Researcher: Two sequences set the problem. The target is the bacterial pEK499-p136 HEPN domain-containing protein, possibly one domain of it: MMYEEVIRDFAQRTQKNLQAIEYLLKERKEGREVPEVFETTQLVNSTLGLLVFPQQQFVNDIPETPINELKKMGWPVPKACSAFPQVKNLNQLIRNLRNAIAHFNIEFIGDGQNQVSFIKVWNCRDNRKTWEAKLSVSDLQSITERFIELLLNK
The starting binder, a nanobody: QVQLQESGGGLVQPGGSLRLSCAASGFTDSIYAMGWFRQAPGKEREFVAASSRSGVRTNYADSVKGRFTISTDNAKNTVYLQMNSLNSGDTAVYYCAASTKLLSVSSDADRYDYWGQGTQVTVSS

The two are predicted to dock like this:
């Protein structure tokens, strides 16, 4: 099996699982007896997996779409801490996110009601932060949707 | 708190086109999807179209597929509804709606937490 086929299969199954969560939430609202599901947890797990799963060569090929075009194309632009430069393009955004996740440089920020509302991610070199950003759960949904589409088209 | 402001409604001849806009303001970080519903006089409100915030996921009512296109501009927190090939059955008040429910690009109005005031679209016979 070619590695690209494995990446596409992973992305496709992740997409289908997220759609199944939405379906089950609808069925429960309509009163049907269905298993309990946790949409925020599943979204977060899916995003973390999707960003880390591809090999470095695939990450190198991610387009360098400029930061000023990202929002129009449906990608979130994370708010960087004022002490750090903004990412310049999509490739840098994905690399920085992937690096933060792979090194467990991630903090979950709750809303006071046992729900994750934001994540904070950062990169370090020599025990000093080199980049830090904050993403809403809505940003994670947008990243997941756009990244799956990117993976499926390779 | 999120506020939705619609624009672009009006009078149009059969076969004509209109483009509706809906801009969101306030705490838009909580919005996961935006969409359009409509209500004709004497009828129940019905789903028209919805899009995820990223624009990747869309959902259309069967009655508008191929004629209407939903799109987003996240730089402006705005959703658009391009309506082509309009007919008298499209005459209604069109409402913008926004959802704070994860994973939702739903035809179910109960999934939408914020609503605009509506804009009238009239297709003259």
């Amino acid at each position: 099996m070619m590695y690209e086929e494995v990446i596409r299969d992973f992305a496709q199954r992740t997409q289908k699982n997220l759609q199944a969560i939405e379906y089950l939430l609808k069925e429960r609202k309509e009163g049907r007896e269905v298993p309990e599901v946790f949409e925020t947890t599943q979204l977060v797990n899916s995003t973390l997996g999707l960003l880390v799963f591809p090999q470095q060569q695939f990450v190198n090929d991610i387009p360098e779409t400029p930061i000023n075009e990202l929002k129009k194309m449906g990608w979130p632009v994370p708010k960087a801490c004022s002490a750090f430069p903004q990412v310049k393009n999509l490739n840098q955004l994905i690399r920085n996110l992937r690096n933060a996740i792979a090194h467990f440089n991630i903090e979950f920020i709750g809303d006071g009601q046992n729900q994750v509302s934001f994540i904070k991610v950062w990169n370090c070199r020599d025990n000093r932060k080199t980049w830090e950003a904050k993403l809403s759960v809505s940003d994670l949904q947008s990243i997941t949707e756009r990244f799956i589409e990117l993976l499926l088209n390779k | 708190q999120v506020q939705l402001q619609e624009s672009g409604g009006g009078l149009v001849q059969p076969g004509g086109s209109l483009r509706l806009s809906c801009a969101a303001s306030g705490f838009t970080d909580s919005i996961y999807a935006m969409g359009w519903f409509r209500q004709a006089p004497g009828k129940e409100r019905e789903f028209v179209a919805a899009s995820s915030r990223s624009g990747v996921r869309t959902n259309y009512a069967d009655s508008v597929k191929g004629r209407f296109t939903i799109s987003t501009d996240n730089a402006k927190n705005t959703v658009y509804l391009q309506m082509n090939s309009l007919n008298s059955g499209d005459t209604a008040v069109y409402y913008c709606a926004a959802s704070t429910k994860l994973l939702s690009v739903s035809s179910d109005a109960d999934r939408y937490d914020y609503w605009g005031q509506g804009t009238q679209v009239t297709v003259s016979s």
Where on the target does the nanobody sit?

Modeller: Mostly on helices. The target offers a greasy patch (Leu18, Ile21, Leu43, Val137) ringed by charge: acidic Glu22, Glu39, Glu145 and Glu149, basic Lys29, Lys71 and Arg146. Polar Ser138, Gln141 and Ser142 lie between. In the starting model, the binder's CDR3 leucines, Leu102 and Leu103, cover the greasy patch, CDR2 faces Glu145 and Arg146, and CDR1 lies along Ser138 and Gln141. Numbering is sequential along each chain. Structures and outcomes alike are computed, not measured: a structure prediction model judges each variant's interface, and that judgement stands in for any change in binding.

Researcher: Trial 1 joins Y32R in CDR1 with V56R in CDR2. Does the pair cost us anything in binding to the target?

Modeller: Yes, predicted binding is lost, by a large margin, and the starting design remains the incumbent. There, the binder's Tyr32 packs on the target's Val137, Ser138 and Gln141, and its backbone hydrogen-bonds to Gln141. Val56 lies against Glu145, Arg146 and Glu149. With both arginines in place, the model finds no placement it trusts. Perhaps charged chains are a poor swap for an aromatic and a nonpolar one, but the trial cannot say which substitution does the harm.

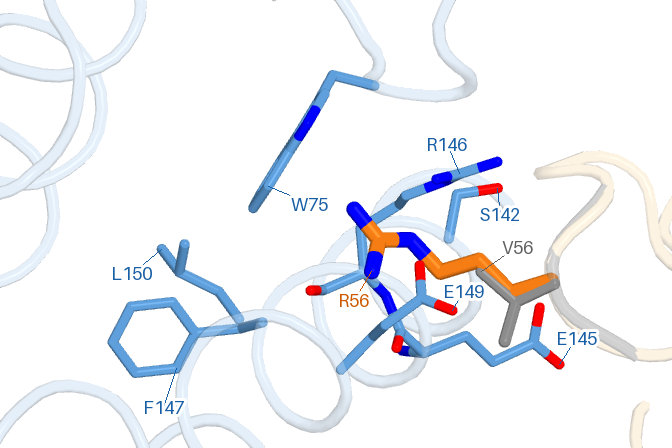
V56R laid onto the earlier design's pose, near the target's Glu145, Arg146 and Glu149; old side chain gray, new one orange, target residues blue. Dashes in these pictures mark polar contacts in a single prediction; the text follows the consensus of the predictions, so the two can differ.

Researcher: Trial 2 moves to the far end of CDR3, with A109E and R111S together. Do they hurt or help?

Modeller: They help: the model predicts better binding, and the pair is carried forward as the new incumbent. Neither Ala109 nor Arg111 has a lasting contact with the target beforehand. Afterwards Glu109 still has none, while Ser111 lightly touches the target's Lys29. The binder's Asp29, in CDR1, also comes to pack on Phe118. A plausible reason is charge: the binder loses a positive group and gains a negative one in a region near a target lysine. The two substitutions share the credit.

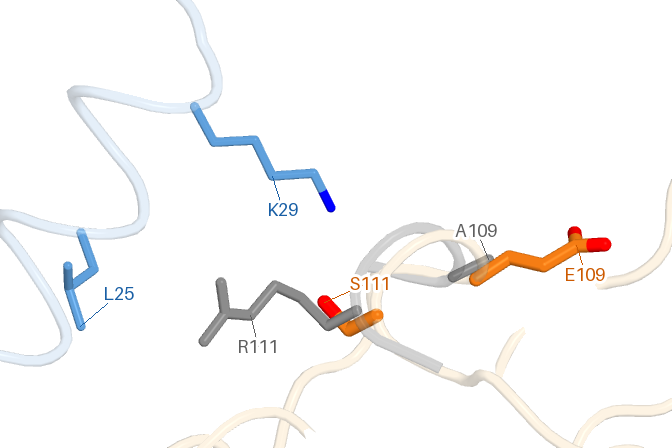
R111S and A109E, with the target's Leu25 and Lys29.

Researcher: Trial 3 takes S54K in CDR2 and L103G in CDR3. How does the result compare with the incumbent?

Modeller: It probably underperforms the incumbent by a wide margin, so nothing is kept. Ser54 packs on the target's Ser142 and hydrogen-bonds to Glu145, with a backbone hydrogen bond to Arg146. Leu103 packs on Leu18, Ile21 and Glu39, and its backbone bonds to Gln141. None of this can be traced in the variant, whose pose is unreliable. Glycine has no side chain to cover the greasy patch, which may explain part of the loss, though S54K is not separated from it.

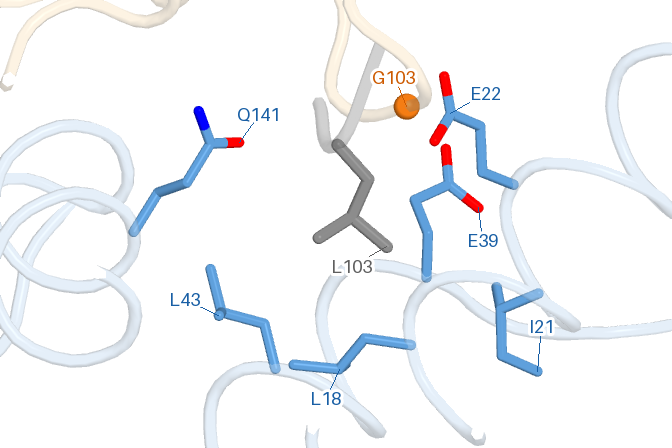
L103G laid onto the earlier design's pose, with the target's Leu18, Ile21 and Glu39.

Researcher: In trial 4, R57N in CDR2 comes with D110E in CDR3. Would they be worth keeping for binding?

Modeller: No, predicted binding declines sharply with them, and the incumbent stands. Arg57 forms a salt bridge with the target's Glu22 and packs on Glu145. Asp110 only grazes Lys29. The variant yields no dependable interface to compare. Asparagine is uncharged and cannot keep the salt bridge, whereas D110E preserves its charge, so R57N looks the likelier culprit. That remains an inference from a joint trial.

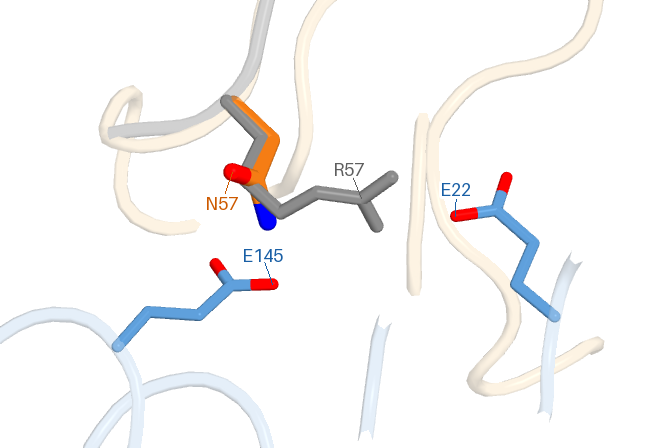
R57N laid onto the earlier design's pose, with the target's Glu22 and Glu145.

Researcher: Trial 5 returns to position 32 with Y32I, alongside D110N. Any cost in binding?

Modeller: Yes, a large predicted loss, and neither substitution is adopted. Tyr32 still has its packing on the target's Val137, Ser138 and Gln141 in the incumbent, and Asp110 its slight touch on Lys29. With the changes, the model cannot place the binder convincingly. Isoleucine is nonpolar and has little to offer Ser138 and Gln141, while D110N removes a negative charge near a lysine. Either could matter.

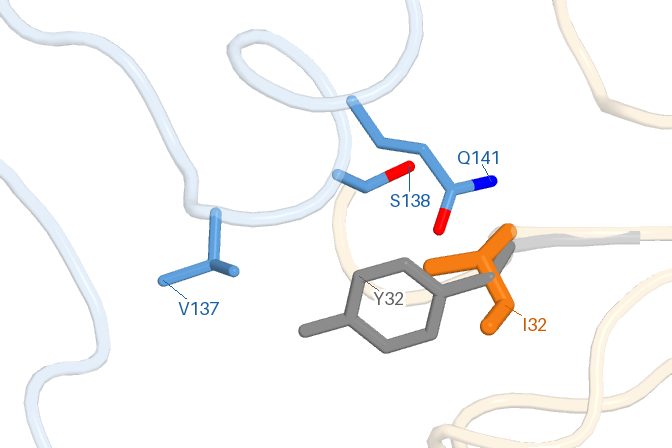
Y32I laid onto the earlier design's pose, with the target's Val137, Ser138 and Gln141.

Researcher: Trial 6 is Y32T on its own. Does it hurt or help?

Modeller: It helps, according to the model, and Y32T joins the incumbent. Thr32 keeps the backbone hydrogen bond to the target's Gln141 and still packs on Ser138, but gives up the packing on Val137. Asp29 also loses its contact with Phe118. So the prediction improves although the contacts thin out, and they don't explain why. One possibility is that a small, polar side chain suits this polar stretch better than a large aromatic one.

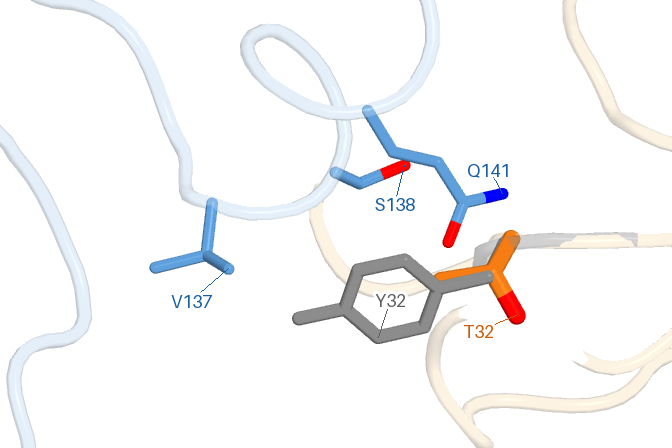
Y32T, with the target's Val137, Ser138 and Gln141.

Researcher: Trial 7 is S30D, also in CDR1. How does it measure up to the incumbent?

Modeller: It probably matches the incumbent, which stays as it is. Ser30 makes only glancing contact with the target's Ser138, and Asp30 does the same. With so little contact before or after, it makes sense that the added charge has no clear effect.

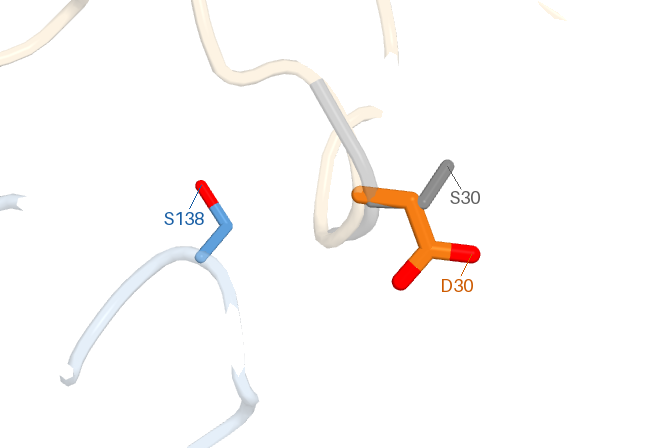
S30D, with the target's Ser138.

Researcher: Trial 8 puts two aromatics in at once: S52Y in CDR2 and S111W in CDR3. Worth keeping?

Modeller: No, predicted binding falls heavily, and both serines stay. In the incumbent, Ser52 hydrogen-bonds to the target's Glu145, and Ser111 now hydrogen-bonds to Lys29. The variant gives no trustworthy pose, so neither bond can be confirmed. Both substitutions replace a small polar residue with a bulky ring, which may simply not fit, but their effects can't be told apart.

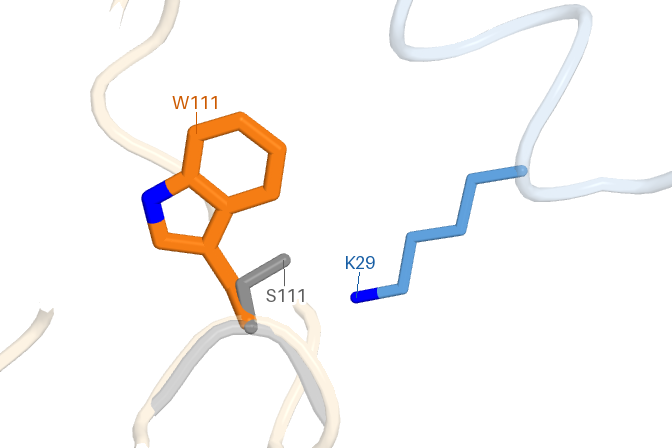
S111W laid onto the earlier design's pose, with the target's Lys29.

Researcher: Trial 9 is a single substitution in CDR1, D29Y. Does it cost us binding?

Modeller: Yes, a great deal by the model's estimate, and Asp29 is retained. Its contact in the incumbent is a backbone hydrogen bond to the target's Ser136. A tyrosine also has a backbone, so that contact alone doesn't explain the loss. Tyrosine is larger and lacks aspartate's negative charge, and either difference might unsettle the fit. Since D29Y stands alone, the predicted harm does belong to it.

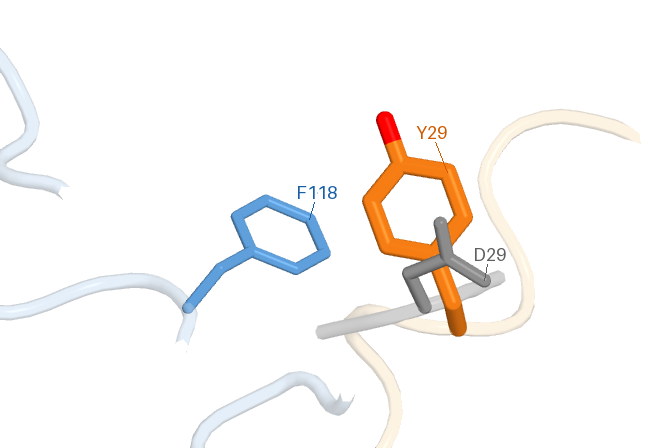
D29Y laid onto the earlier design's pose, with the target's Phe118.

Researcher: Trial 10 has three substitutions: S52D and G55W in CDR2, S104V in CDR3. Do they hurt or help?

Modeller: They hurt, severely in the prediction, and the incumbent is unchanged. Ser52 holds its hydrogen bond to the target's Glu145, while Gly55 brushes Arg146 and Ser104 brushes Glu22. The altered binder has no settled position in the model. S52D sets a negative charge where the target already has one at Glu145, a likely source of repulsion. Still, the bulk of Trp55 could be just as damaging, and the trial doesn't separate them.

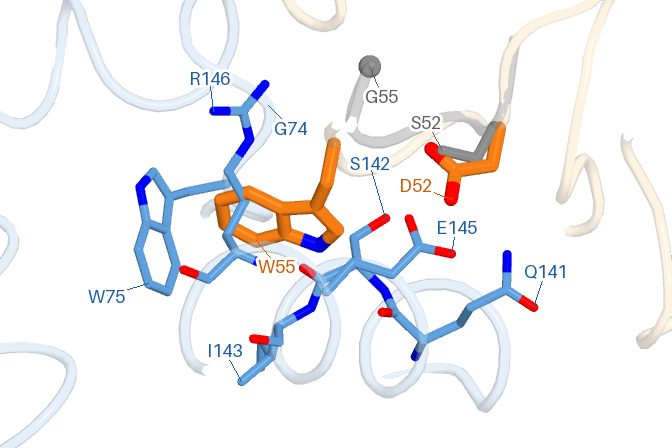
G55W and S52D laid onto the earlier design's pose, with the target's Glu145 and Arg146.

Researcher: Trial 11 is another triple: S52R and V56Y in CDR2, L102S in CDR3. How does it compare with the incumbent?

Modeller: It probably underperforms by a wide margin, and all three are dropped. Leu102 packs on the target's Glu39, Thr40, Leu43 and Val137; Val56 on Glu145, Arg146 and Glu149; Ser52 bonds to Glu145. The model offers no credible replacement for these contacts. L102S trades a greasy side chain for a small polar one beside Leu43 and Val137, a plausible weakness, but the blame can't be assigned within the triple.

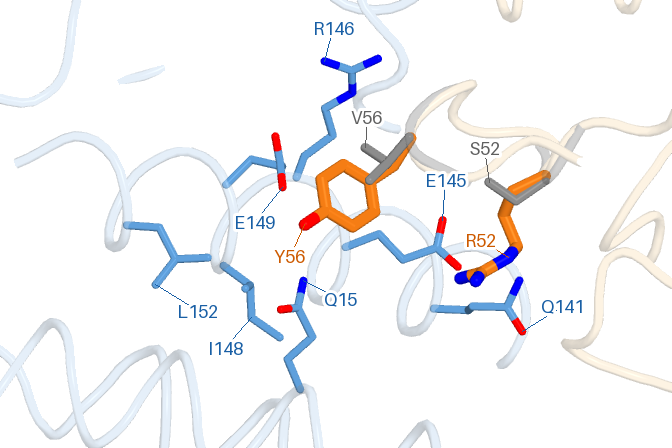
V56Y and S52R laid onto the earlier design's pose, with the target's Glu145, Arg146 and Glu149.

Researcher: Trial 12 isolates position 54 in CDR2 with S54H. Would it be worth keeping?

Modeller: No, predicted binding drops steeply, and Ser54 stays. That serine packs on the target's Ser142, hydrogen-bonds to Glu145 and makes a backbone hydrogen bond to Arg146. Once histidine replaces it, the model loses confidence in the whole arrangement. Histidine is much larger than serine, so crowding is a reasonable guess. Here the effect is the substitution's own.

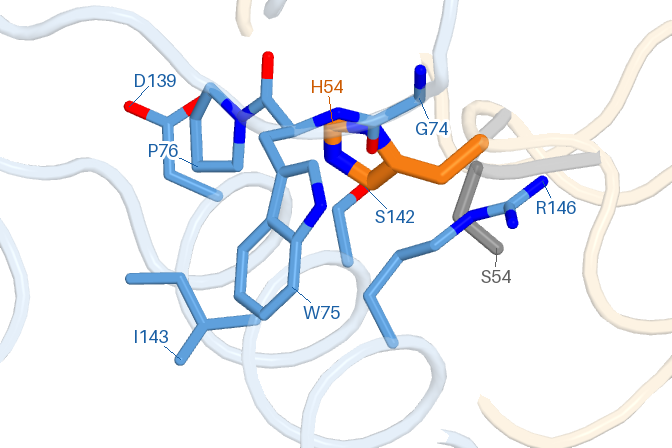
S54H laid onto the earlier design's pose, with the target's Ser142 and Arg146.

Researcher: Trial 13 combines D29E in CDR1 with R53P and S54L in CDR2. Any cost?

Modeller: Yes, a large predicted loss, and the incumbent carries on. Asp29 supplies its backbone bond to the target's Ser136, Arg53 lightly meets Ser138 and Ser142, and Ser54 has the three-way contact just described. No firm interface survives in the model. Leucine can't hydrogen-bond through its side chain as Ser54 does with Glu145, which may contribute. D29E and R53P remain possible causes too.

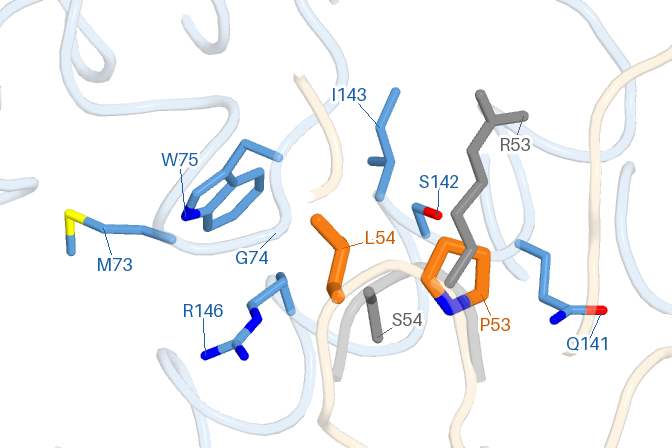
S54L and R53P laid onto the earlier design's pose, with the target's Gln141, Ser142 and Arg146.

Researcher: Trial 14 pairs I31R in CDR1 with R53H in CDR2. Do they hurt or help?

Modeller: They hurt, and badly, in the prediction; neither is kept. Ile31 contributes a backbone hydrogen bond to the target's Ser138, and Arg53 touches Ser138 and Ser142 only lightly. These modest contacts don't account for so large a fall. I31R does put a long, charged side chain where a nonpolar one was, which may disturb CDR1, but R53H is an equally open suspect.

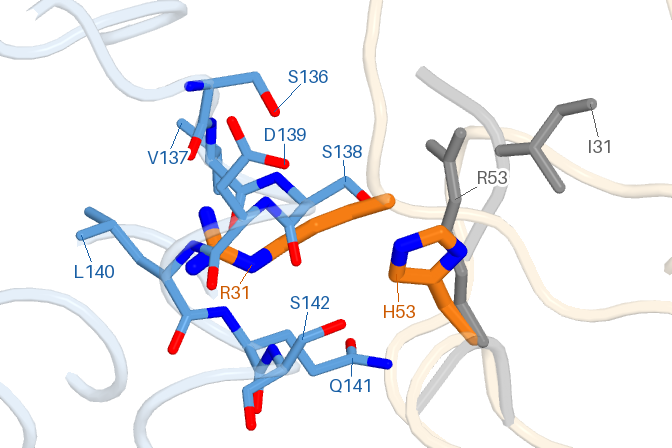
R53H and I31R laid onto the earlier design's pose, with the target's Ser138 and Ser142.

Researcher: Trial 15 brings I31Y in CDR1 together with K101R and S104A in CDR3. How does this compare with the incumbent?

Modeller: It probably outperforms the incumbent, and all three substitutions are carried forward. Tyr31 keeps the backbone hydrogen bond to the target's Ser138, and Ala104 brushes Glu22 just as Ser104 did. Arg101 now lies near Lys29, a like charge that should not help by itself. Elsewhere, Thr32 gains packing on Gln141 and Arg53 gains a hydrogen bond to Ser138. Those extra contacts may underlie the improvement, but no single substitution can claim it.

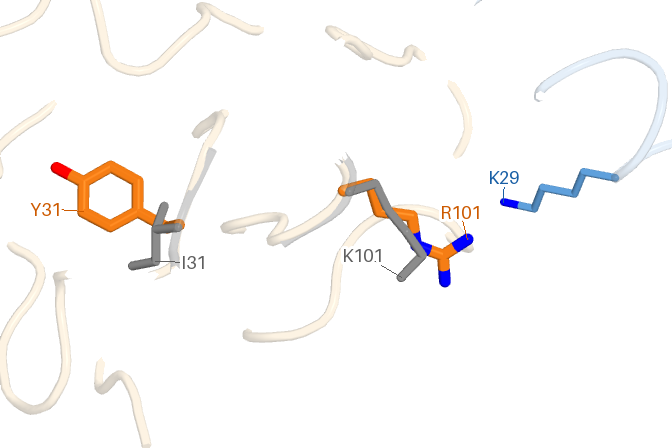
I31Y and K101R, with the target's Lys29.

Researcher: Trial 16 tests arginine at position 32 alone: T32R. Worth keeping?

Modeller: No, predicted binding declines greatly, so Thr32 stays. It packs on the target's Ser138 and Gln141, and the model can't produce a reliable interface with arginine there. Arginine is long and charged where threonine is small and neutral, which probably suits this spot poorly. Trial 1 left Y32R entangled with V56R; here arginine at 32 is unfavourable by itself, at least in this background.

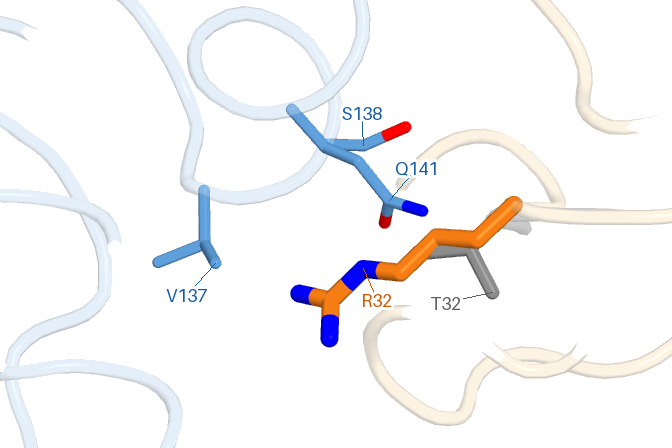
T32R, with the target's Val137, Ser138 and Gln141.

Researcher: Trial 17 joins S30G in CDR1 with S111T in CDR3. Does it cost us anything?

Modeller: Yes, much of the predicted binding, and the incumbent from trial 15 remains. Gly30 still grazes the target's Ser138, as Ser30 did. Thr111, though, only skims Lys29, where Ser111 hydrogen-bonds to it. Asp29 picks up packing on Phe118, without rescuing the result. The lost hydrogen bond fits the direction of the change, but seems small for its size, and the two substitutions aren't separated.

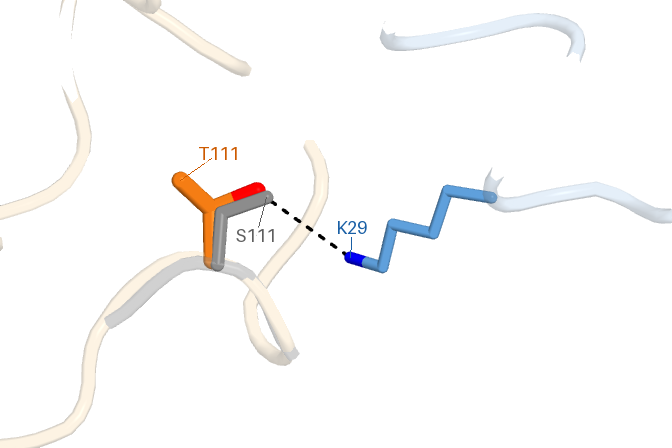
S111T, with the target's Lys29.

Researcher: So which design comes out on top?

Modeller: The one from trial 15, predicted to be far better than the start. It carries I31Y, Y32T, K101R, S104A, A109E and R111S.
Final sequence: QVQLQESGGGLVQPGGSLRLSCAASGFTDSYTAMGWFRQAPGKEREFVAASSRSGVRTNYADSVKGRFTISTDNAKNTVYLQMNSLNSGDTAVYYCAASTRLLAVSSDEDSYDYWGQGTQVTVSS

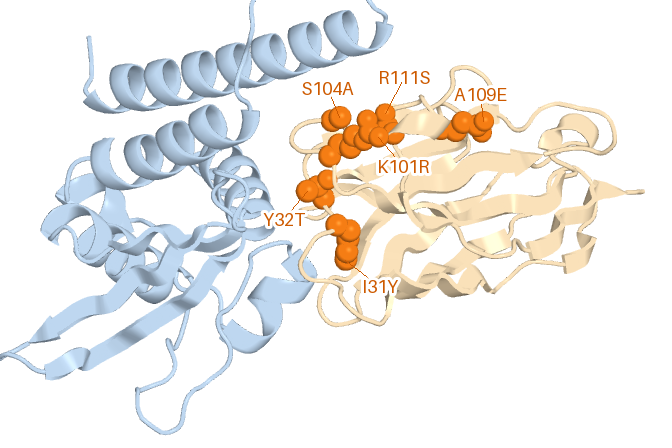
The whole final complex, target pale blue and binder pale orange, with the side chains that differ from the start as orange spheres.

Researcher: What does this target want from a binder, then?

Modeller: The predictions favor greasy side chains at 102 and 103 in CDR3, against the target's Leu18, Ile21, Leu43 and Val137. L102S and L103G both appear in failed trials, though always in company.

CDR2 needs small, polar residues at 52 and 54, facing Glu145. At 54, histidine fails alone, and lysine and leucine fail in combinations. At 52, tyrosine, aspartate and arginine all fail, but never alone. Arg57 is worth keeping for its salt bridge with Glu22, and Val56 for its packing on Glu145 and Arg146, though neither is tested singly.

In CDR1, position 32 favors small, polar threonine over tyrosine, and arginine is the clearest thing to avoid. Asp29 is best left alone, since tyrosine there is harmful by itself. Position 30 tolerates aspartate. Position 31 accepts tyrosine within a winning trio, while arginine there fails alongside R53H.

Near the target's Lys29, the final model has a salt bridge from Asp108 and a hydrogen bond from Ser111. Serine at 111 arrives with a gain, while tryptophan and threonine sit in losing pairs, so serine is the safer choice. Overall, the predictions favor covering the greasy patch, matching the charges around it, and avoiding bulk where a small side chain already fits.